The target is a universal stress protein from Lactobacillales. The site is a largely helical surface, where hydrophobic side chains lie among charged ones, and the binder is a nanobody.

Target sequence: MKPKYEHIMVPVDGSESSIQAFKKAVHIAKRNDAVLHLVTVVDKADKPNEAEQIDRNREEFFSALETYAKRENQLIEKYVKFGSAKKLIAEELVKNWNIDLIIMGATGKGNIAKMVIGSITSYVTKHARCDVLIAK

Starting nanobody: QVQLQESGGGLVQAGGSLRLSCVASGRILSDIMWVWFRQAPGKERKFVAAILDDYTNYAESVKGRFTISRDNAKNTVHLQMNSLKPEDTAVYYCHSFDFESLSSYWGKGTQVTVSS

Predicted structure:
């Protein structure tokens, strides 16, 4: 019987929901001695270096997340991936990284406190072949 | 409403030092990460250094030369910049991120110019 998670993925997009999910993921990874995989998916034909809004928030975002994880003594592995967020998060990365828990925010960018689950979160919950935790 | 004000910028010769300060006014921030960014003419804004409690993170280009520190009693963060190079020339922006409220605030920037 497997009592603990070993590989946890937390997809982030800079929203308050995803940052709350990241905070929870750090503490859950600590309690499980898990590897925490922090991933940002660029879901369009945009070049990695050409998403201007992402660039301005990305530096703030990664510096905040990395510093927070350091304070909590949790090493994180950071990734930027390109392609379909639904397929990458629910399928490819789960398989390739042996993810046994995905921790996600309920909503994405610009969707605050509206009780609306995001389309990526909904897809991952239904299709991922591992446990999924929705952070609120 | 929190307002951030940078000071300490100016003109300095290569190899010199400057100390930047950023003071927050309004309310005292409790679970705050302080960040310095810089923006060179015609370029994107870049991360320089961050501090949360005792924990720091630096851009590789400034490691060993710059030191971030804070004084919570004065609601102030500092950036000590040593061994300055012309490529450090930029407007330096102070930024704070509150992990409790998830709010962030920006200063207006202070110019640093490093001459050859």
């Amino acid at each position: 019987m497997k009592p603990k998670y070993e590989h946890i993925m937390v997809p982030v997009d800079g929203s308050e929901s995803s940052i709350q999910a990241f905070k929870k993921a750090v503490h859950i990874a600590k309690r499980n001695d898990a590897v925490l995989h922090l991933v940002t998916v660029v879901d369009k034909a945009d070049k990695p270096n050409e998403a201007e809004q992402i660039d301005r928030n990305r530096e703030e975002f990664f510096s905040a997340l990395e510093t927070y994880a350091k304070r909590e003594n949790q090493l994180i592995e950071k990734y930027v991936k390109f392609g379909s967020a639904k397929k990458l998060i629910a399928e490819e990365l789960v398989k390739n990284w042996n993810i046994d828990l995905i921790i996600m925010g309920a909503t994405g960018k610009g969707n605050i406190a509206k009780m609306v689950i995001g389309s990526i979160t909904s897809y991952v919950t239904k299709h991922a072949r591992c446990d999924v935790l929705i952070a609120k | 409403q929190v307002q951030l004000q940078e000071s300490g910028g100016g003109l300095v010769q290569a190899g010199g030092s400057l100390r930047l300060s950023c003071v927050a006014s309004g309310r005292i921030l409790s679970d705050i990460m302080w960040v310095w960014f810089r923006q060179a003419p015609g370029k994107e804004r870049k991360f320089v250094a961050a501090i949360l409690d005792d924990y720091t993170n630096y851009a590789e280009s400034v490691k060993g030369r710059f030191t971030i520190s804070r004084d919570n009693a004065k609601n102030t963060v500092h950036l000590q910049m040593n061994s300055l190079k012309p490529e450090d020339t930029a407007v330096y922006y102070c930024h704070s991120f509150d992990f409790e409220s998830l709010s962030s605030y920006w200063g207006k920037g202070t110019q640093v110019t490093v001459s050859s």

Every gain or loss of binding described here, like every structure, comes from computation rather than measurement. Residues are numbered sequentially along each chain, not by an antibody scheme. Edits are always to the binder, and each mutant is compared with the working design, the best so far.

## Positions 31 and 55

Would D31->N + Y55->K give a better binder? D31 in CDR1 forms a salt bridge with target R71, and Y55 in CDR2 rests against target K70 and R71.

No, a far worse one is predicted, with no reliable bound structure. Removing a negative charge and adding a positive one probably suits this basic patch poorly, though the two effects cannot be separated.

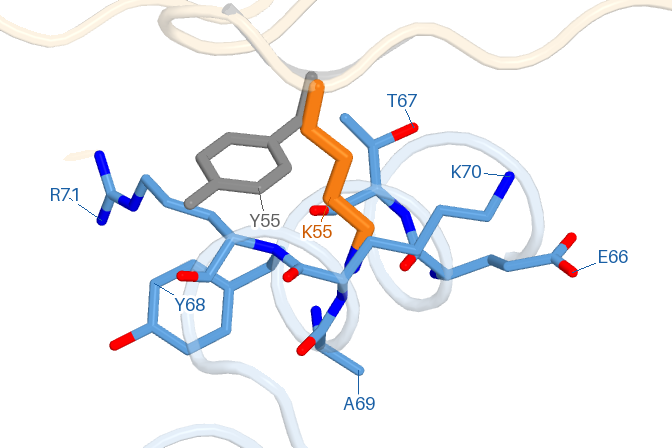
Y55->K, overlaid on the working design's pose near target K70 and R71, with the old side chain gray, the new one orange and target residues blue. The close-ups each come from a single predicted structure, whose polar contacts are dashed; a bond that most other predictions lack is treated as absent in the text.

## Positions 52 and 102

Does L52->I + L102->I help binding? L52 in CDR2 lies against target T67, Y68 and R71, while L102 in CDR3 meets target E16 and Q20.

No, predicted binding is far worse, and the mutant finds no convincing placement. Isoleucine is as hydrophobic as leucine but branches nearer the backbone. The contacts do not explain so large a loss.

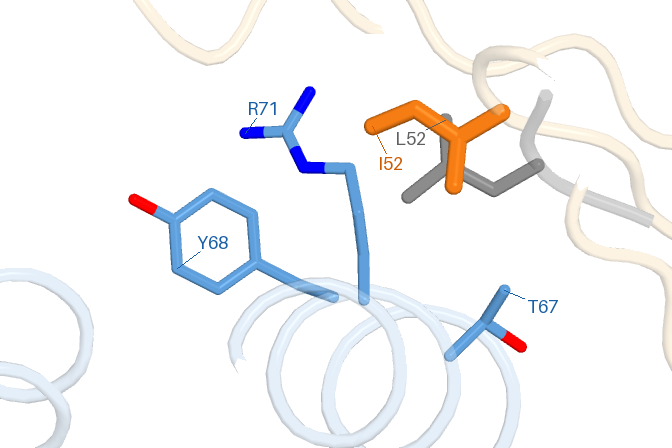
L52->I beside target T67, Y68 and R71.

## Positions 31, 52 and 97

Does D31->N + L52->K + F97->Y tend to improve or spoil binding? Binder D31 and L52 both contact target R71, and F97 in CDR3 touches target I19.

It spoils predicted binding badly, leaving the complex uncertain. Lysine brings positive charge beside the target's arginine, a plausible problem, but the other edits may contribute.

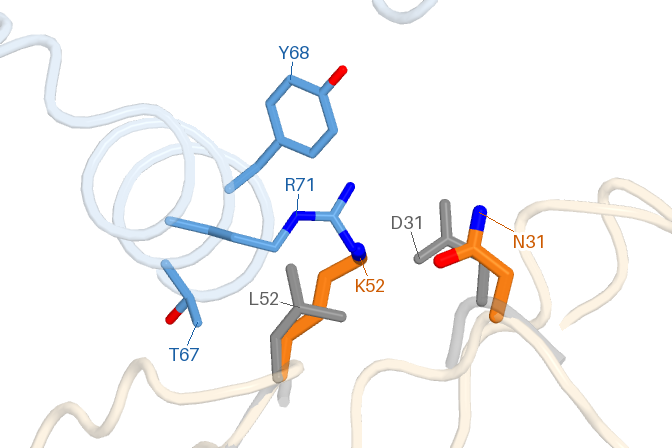
L52->K and D31->N, overlaid on the working design's pose near target T67, Y68 and R71.

## Positions 33 and 52

Would you keep M33->V + L52->I or drop it? M33 in CDR1 covers target S63, A64 and T67, next to the patch under binder L52.

Keep it; predicted binding improves, and this becomes the working design. V33 holds target A64 and T67, and I52 retains leucine's partners. Binder R45 gains a salt bridge to target E60, A50 reaches target T67 and F99 reaches target L65, although hydrogen bonds to target E60 and E66 disappear. The compact pair may let the surfaces settle together more snugly.

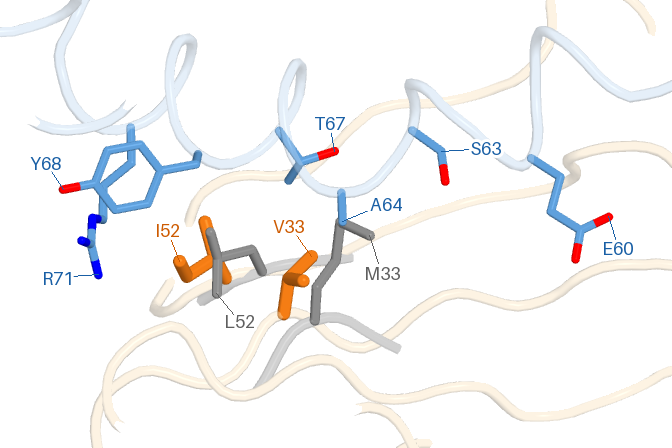
M33->V and L52->I with target S63, A64, T67, Y68 and R71.

## Positions 52, 53 and 97

Would I52->D + D53->W + F97->L make binding worse or better? I52 covers target T67, Y68 and R71, D53 pairs with that arginine, and F97 contacts target I19.

Much worse, the prediction says, and no dependable pose emerges. Putting a charge into a packed position while removing a neighbouring salt bridge may be the cause.

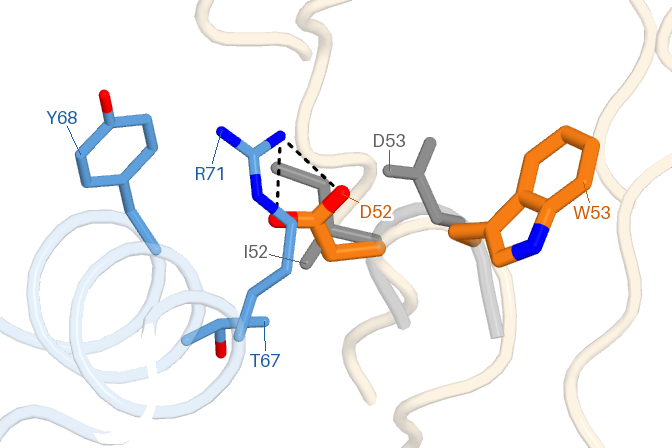
I52->D and D53->W near target T67, Y68 and R71.

## Positions 57 and 97

What impact does N57->T + F97->L have? Binder N57 in CDR2 only grazes target E66, T67 and K70, while F97 leans on target I19.

Predicted binding strength is essentially unaffected, so the working design stays. T57 packs against target T67 and hydrogen-bonds to it. L97 shifts to target A64, which binder F99 releases. The gains and losses may simply cancel.

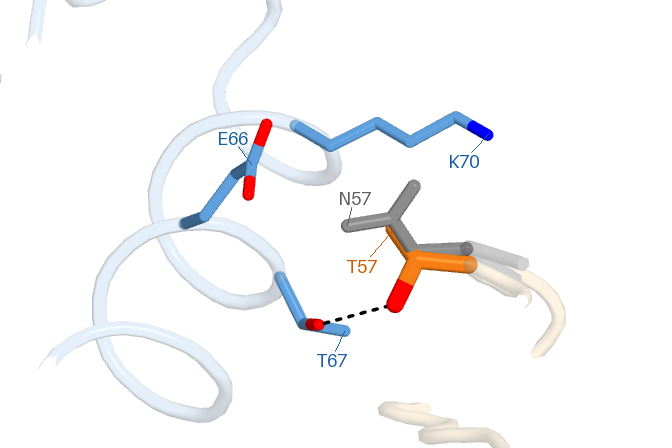
N57->T beside target E66, T67 and K70.

## Positions 33 and 57

Would ordering V33->S + N57->Q get you a better binder? V33 sits on target A64 and T67, and binder N57 has only glancing contacts.

No, the expected binder is far worse, with no trustworthy docking. Serine is smaller and more polar than valine and may cover the target's alanine poorly, though glutamine's part is unknown.

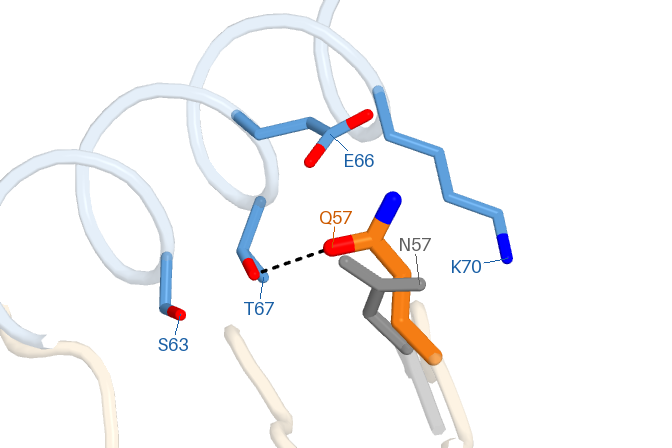
N57->Q near target S63, E66, T67 and K70.

## Positions 31, 35 and 56

Does D31->V + V35->M + T56->W make the nanobody bind better? D31 pairs with target R71, V35 in CDR1 brushes target S63, and T56 in CDR2 makes a backbone hydrogen bond to target K70.

No, computed binding falls sharply. M35 reaches target A64, but V31 and W56 hardly engage their former partners, and binder R45 loses its salt bridge. The added hydrophobic surface apparently cannot repay the lost polar contacts.

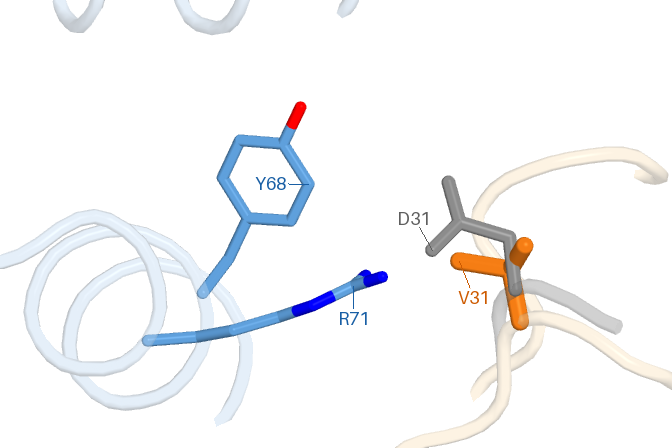
D31->V next to target Y68 and R71.

## Positions 31 and 52

Is D31->N + I52->L likely to improve or spoil binding? D31 holds target R71 by a salt bridge, and I52 rests on target T67, Y68 and R71.

It tends to spoil predicted binding. N31 keeps a hydrogen bond to the arginine, and L52 touches the same residues as before. Lost charge pairing or a subtly poorer leucine fit could be responsible.

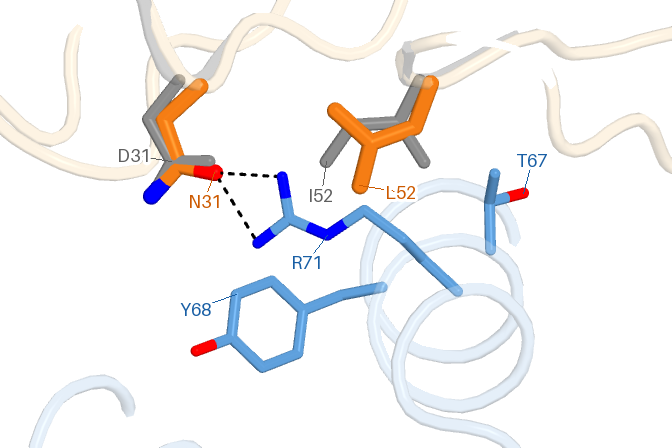
I52->L and D31->N with target T67, Y68 and R71.

## Positions 52 and 56

Should I52->V + T56->I be kept or dropped? I52 lies across target T67, Y68 and R71, and the backbone of T56 bonds to target K70.

Drop it; predicted binding suffers greatly, and the binder's placement becomes doubtful. Valine may be too short to fill the space, or isoleucine at 56 may disturb the loop.

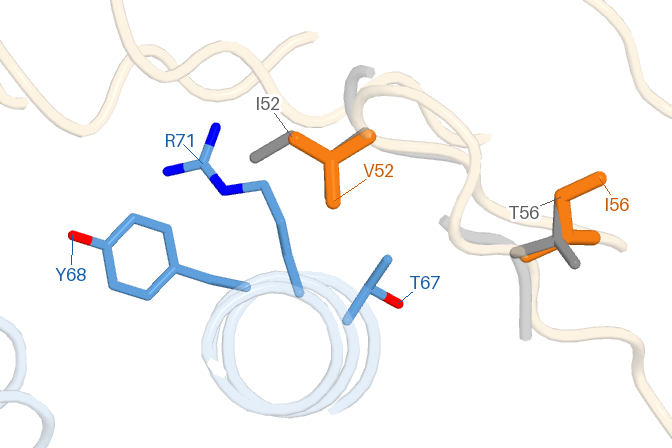
I52->V and T56->I near target T67, Y68 and R71.

## Positions 51 and 99

Hypothetically, would I51->S + F99->L make things worse or better? I51 in CDR2 scarcely meets target T67. F99 in CDR3 spans target I19, K23, A64, L65 and Y68, and its backbone hydrogen-bonds to that lysine.

Far worse, as modelled, with no credible complex. Leucine probably cannot fill the space of the ring, and serine at 51 could also loosen the nanobody's own packing.

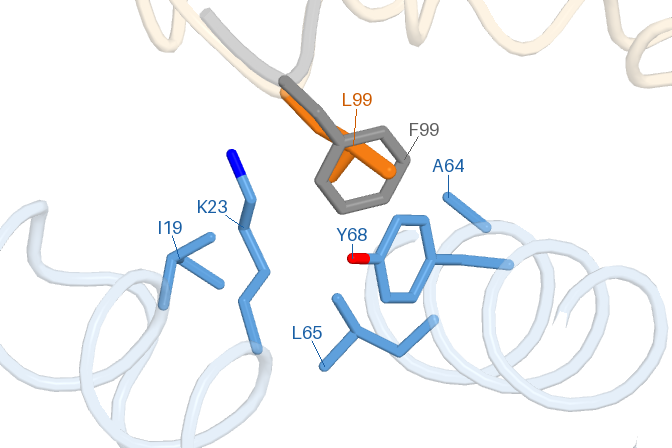
F99->L among target I19, K23, A64, L65 and Y68.

## Positions 29, 31 and 102

How does L29->S + D31->N + L102->I affect binding? L29 in CDR1 has no lasting target contact, D31 pairs with target R71, and L102 touches target E16, I19 and Q20.

Predicted binding strength increases, and all three edits enter the working design. S29 stays clear, N31 hydrogen-bonds to target R71, and I102 keeps target E16 and I19. Binder F97 gains target A64 and F99 gains target F22, while I52 loses target Y68. CDR3 may be seated better, but no single edit earns the credit. Both N31 and I102 appeared in earlier losing mutants, so context seems to matter.

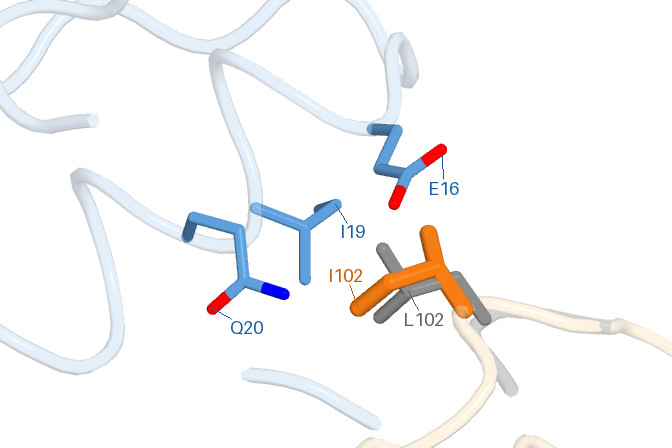
L102->I beside target E16, I19 and Q20.

## Positions 57 and 99

Would N57->D + F99->S yield a better binder? Binder N57 now hydrogen-bonds to target T67 and K70, and F99 nestles among target I19, F22, K23, A64, L65 and Y68.

No, a much worse one is expected. D57 forms a salt bridge with target K70, but S99 makes only fleeting contacts. Emptying that largely hydrophobic pocket probably outweighs the new charge pair.

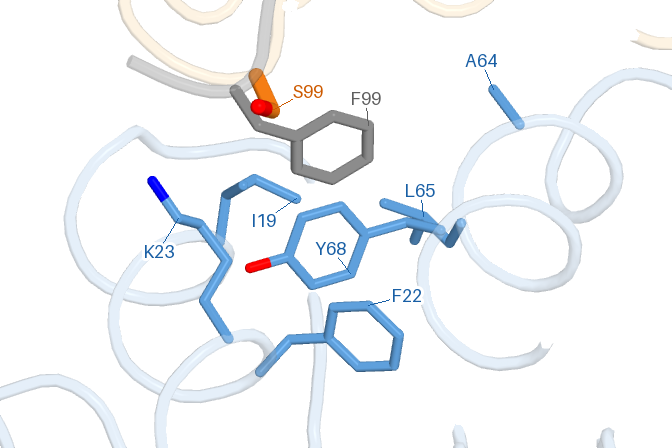
F99->S among target I19, F22, K23, A64, L65 and Y68.

## Positions 55 and 97

Does Y55->R + F97->M strengthen binding? Y55 lies against target R71, and F97 against target I19 and A64.

No, predicted binding is far weaker, without a settled pose. As with lysine earlier, positive charge at 55 may be repelled by the target's basic patch, though methionine could share the blame.

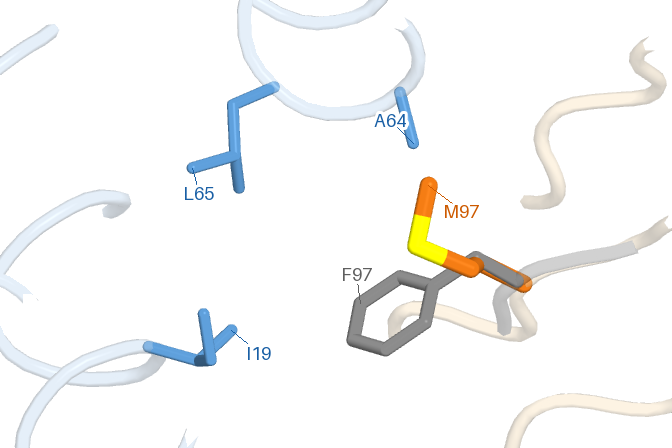
F97->M, overlaid on the working design's pose near target I19, A64 and L65.

## Positions 57 and 97

Does N57->E + F97->L tend to help or harm binding? Binder N57 hydrogen-bonds to target T67 and K70, and F97 covers target I19 and A64.

It helps predicted binding, and both edits join the working design. E57 forms a salt bridge with target K70, and L97 keeps both hydrophobic partners. Binder V33, V35 and F37 gain packing, while I52 and D53 lose some and T56 loses its backbone hydrogen bond. Leucine at 97 earlier accompanied no net change, which hints that the charge pair matters, although the surrounding design differed.

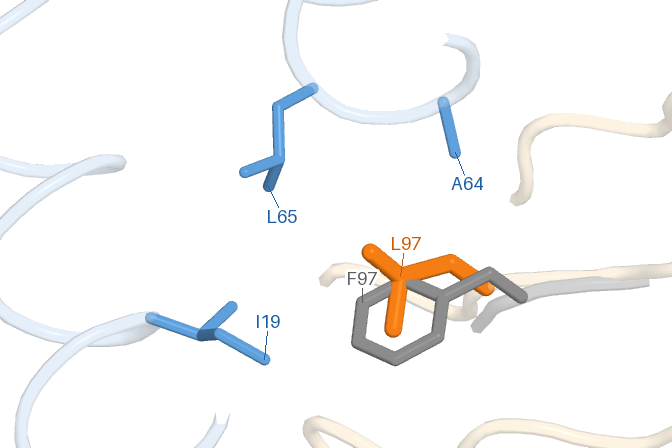
F97->L beside target I19, A64 and L65.

## Positions 52 and 99

Would you keep or drop I52->N + F99->T? I52 contacts target Y68 and R71, and F99 lies against target F22, K23, L65 and Y68.

Drop it; computed binding suffers severely, and no reliable arrangement is found. Both edits put polar side chains where hydrophobic ones flanked the target's tyrosine, likely undoing that packing.

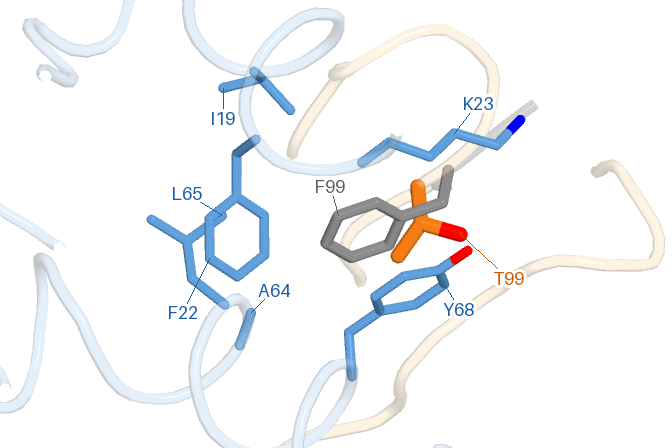
F99->T, overlaid on the working design's pose among target I19, F22, K23, A64, L65 and Y68.

## What the target wants

The best design carries L29->S + D31->N + M33->V + L52->I + N57->E + F97->L + L102->I. It is predicted to bind far better than the start, with a confidently modelled interface.

Final nanobody: QVQLQESGGGLVQAGGSLRLSCVASGRISSNIVWVWFRQAPGKERKFVAAIIDDYTEYAESVKGRFTISRDNAKNTVHLQMNSLKPEDTAVYYCHSLDFESISSYWGKGTQVTVSS

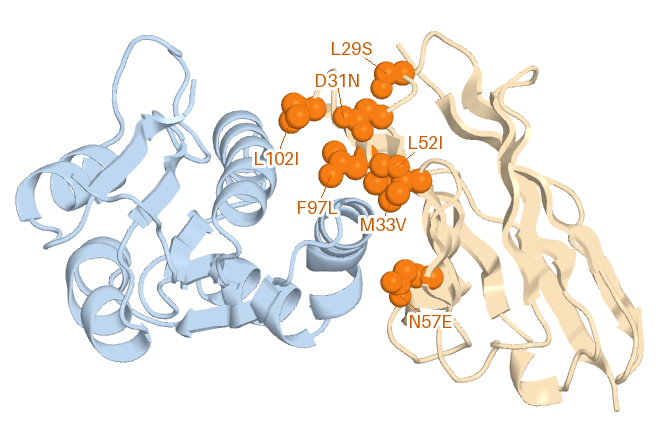
The whole final complex, with the target pale blue, the binder pale orange and side chains that differ from the start as orange spheres.

The predictions favor a hydrophobic centre. Binder F99 fills the pocket at target F22, K23, L65 and Y68, and every mutant replacing it fares far worse. Around it, aliphatic side chains suit the surface: V33 on target A64, T67 and Y68, I52 on target Y68 and R71, and L97 and I102 on target I19. Framework residues F37 and F47 add packing at target E59 and S63.

At the basic rim, the predictions favor acidic or neutral partners. Binder D53 and N31 engage target R71, E57 pairs with target K70, E100 pairs with target K23, and Y55 lies across target K70 and R71.

They argue against positive charge at binder positions 52 and 55, polar side chains at 33, 52 and 99, a smaller side chain at 52 or 99, and hydrophobic replacements for the polar contacts at 31, 53 and 56. Because every mutant combines edits, each of these preferences remains an inference.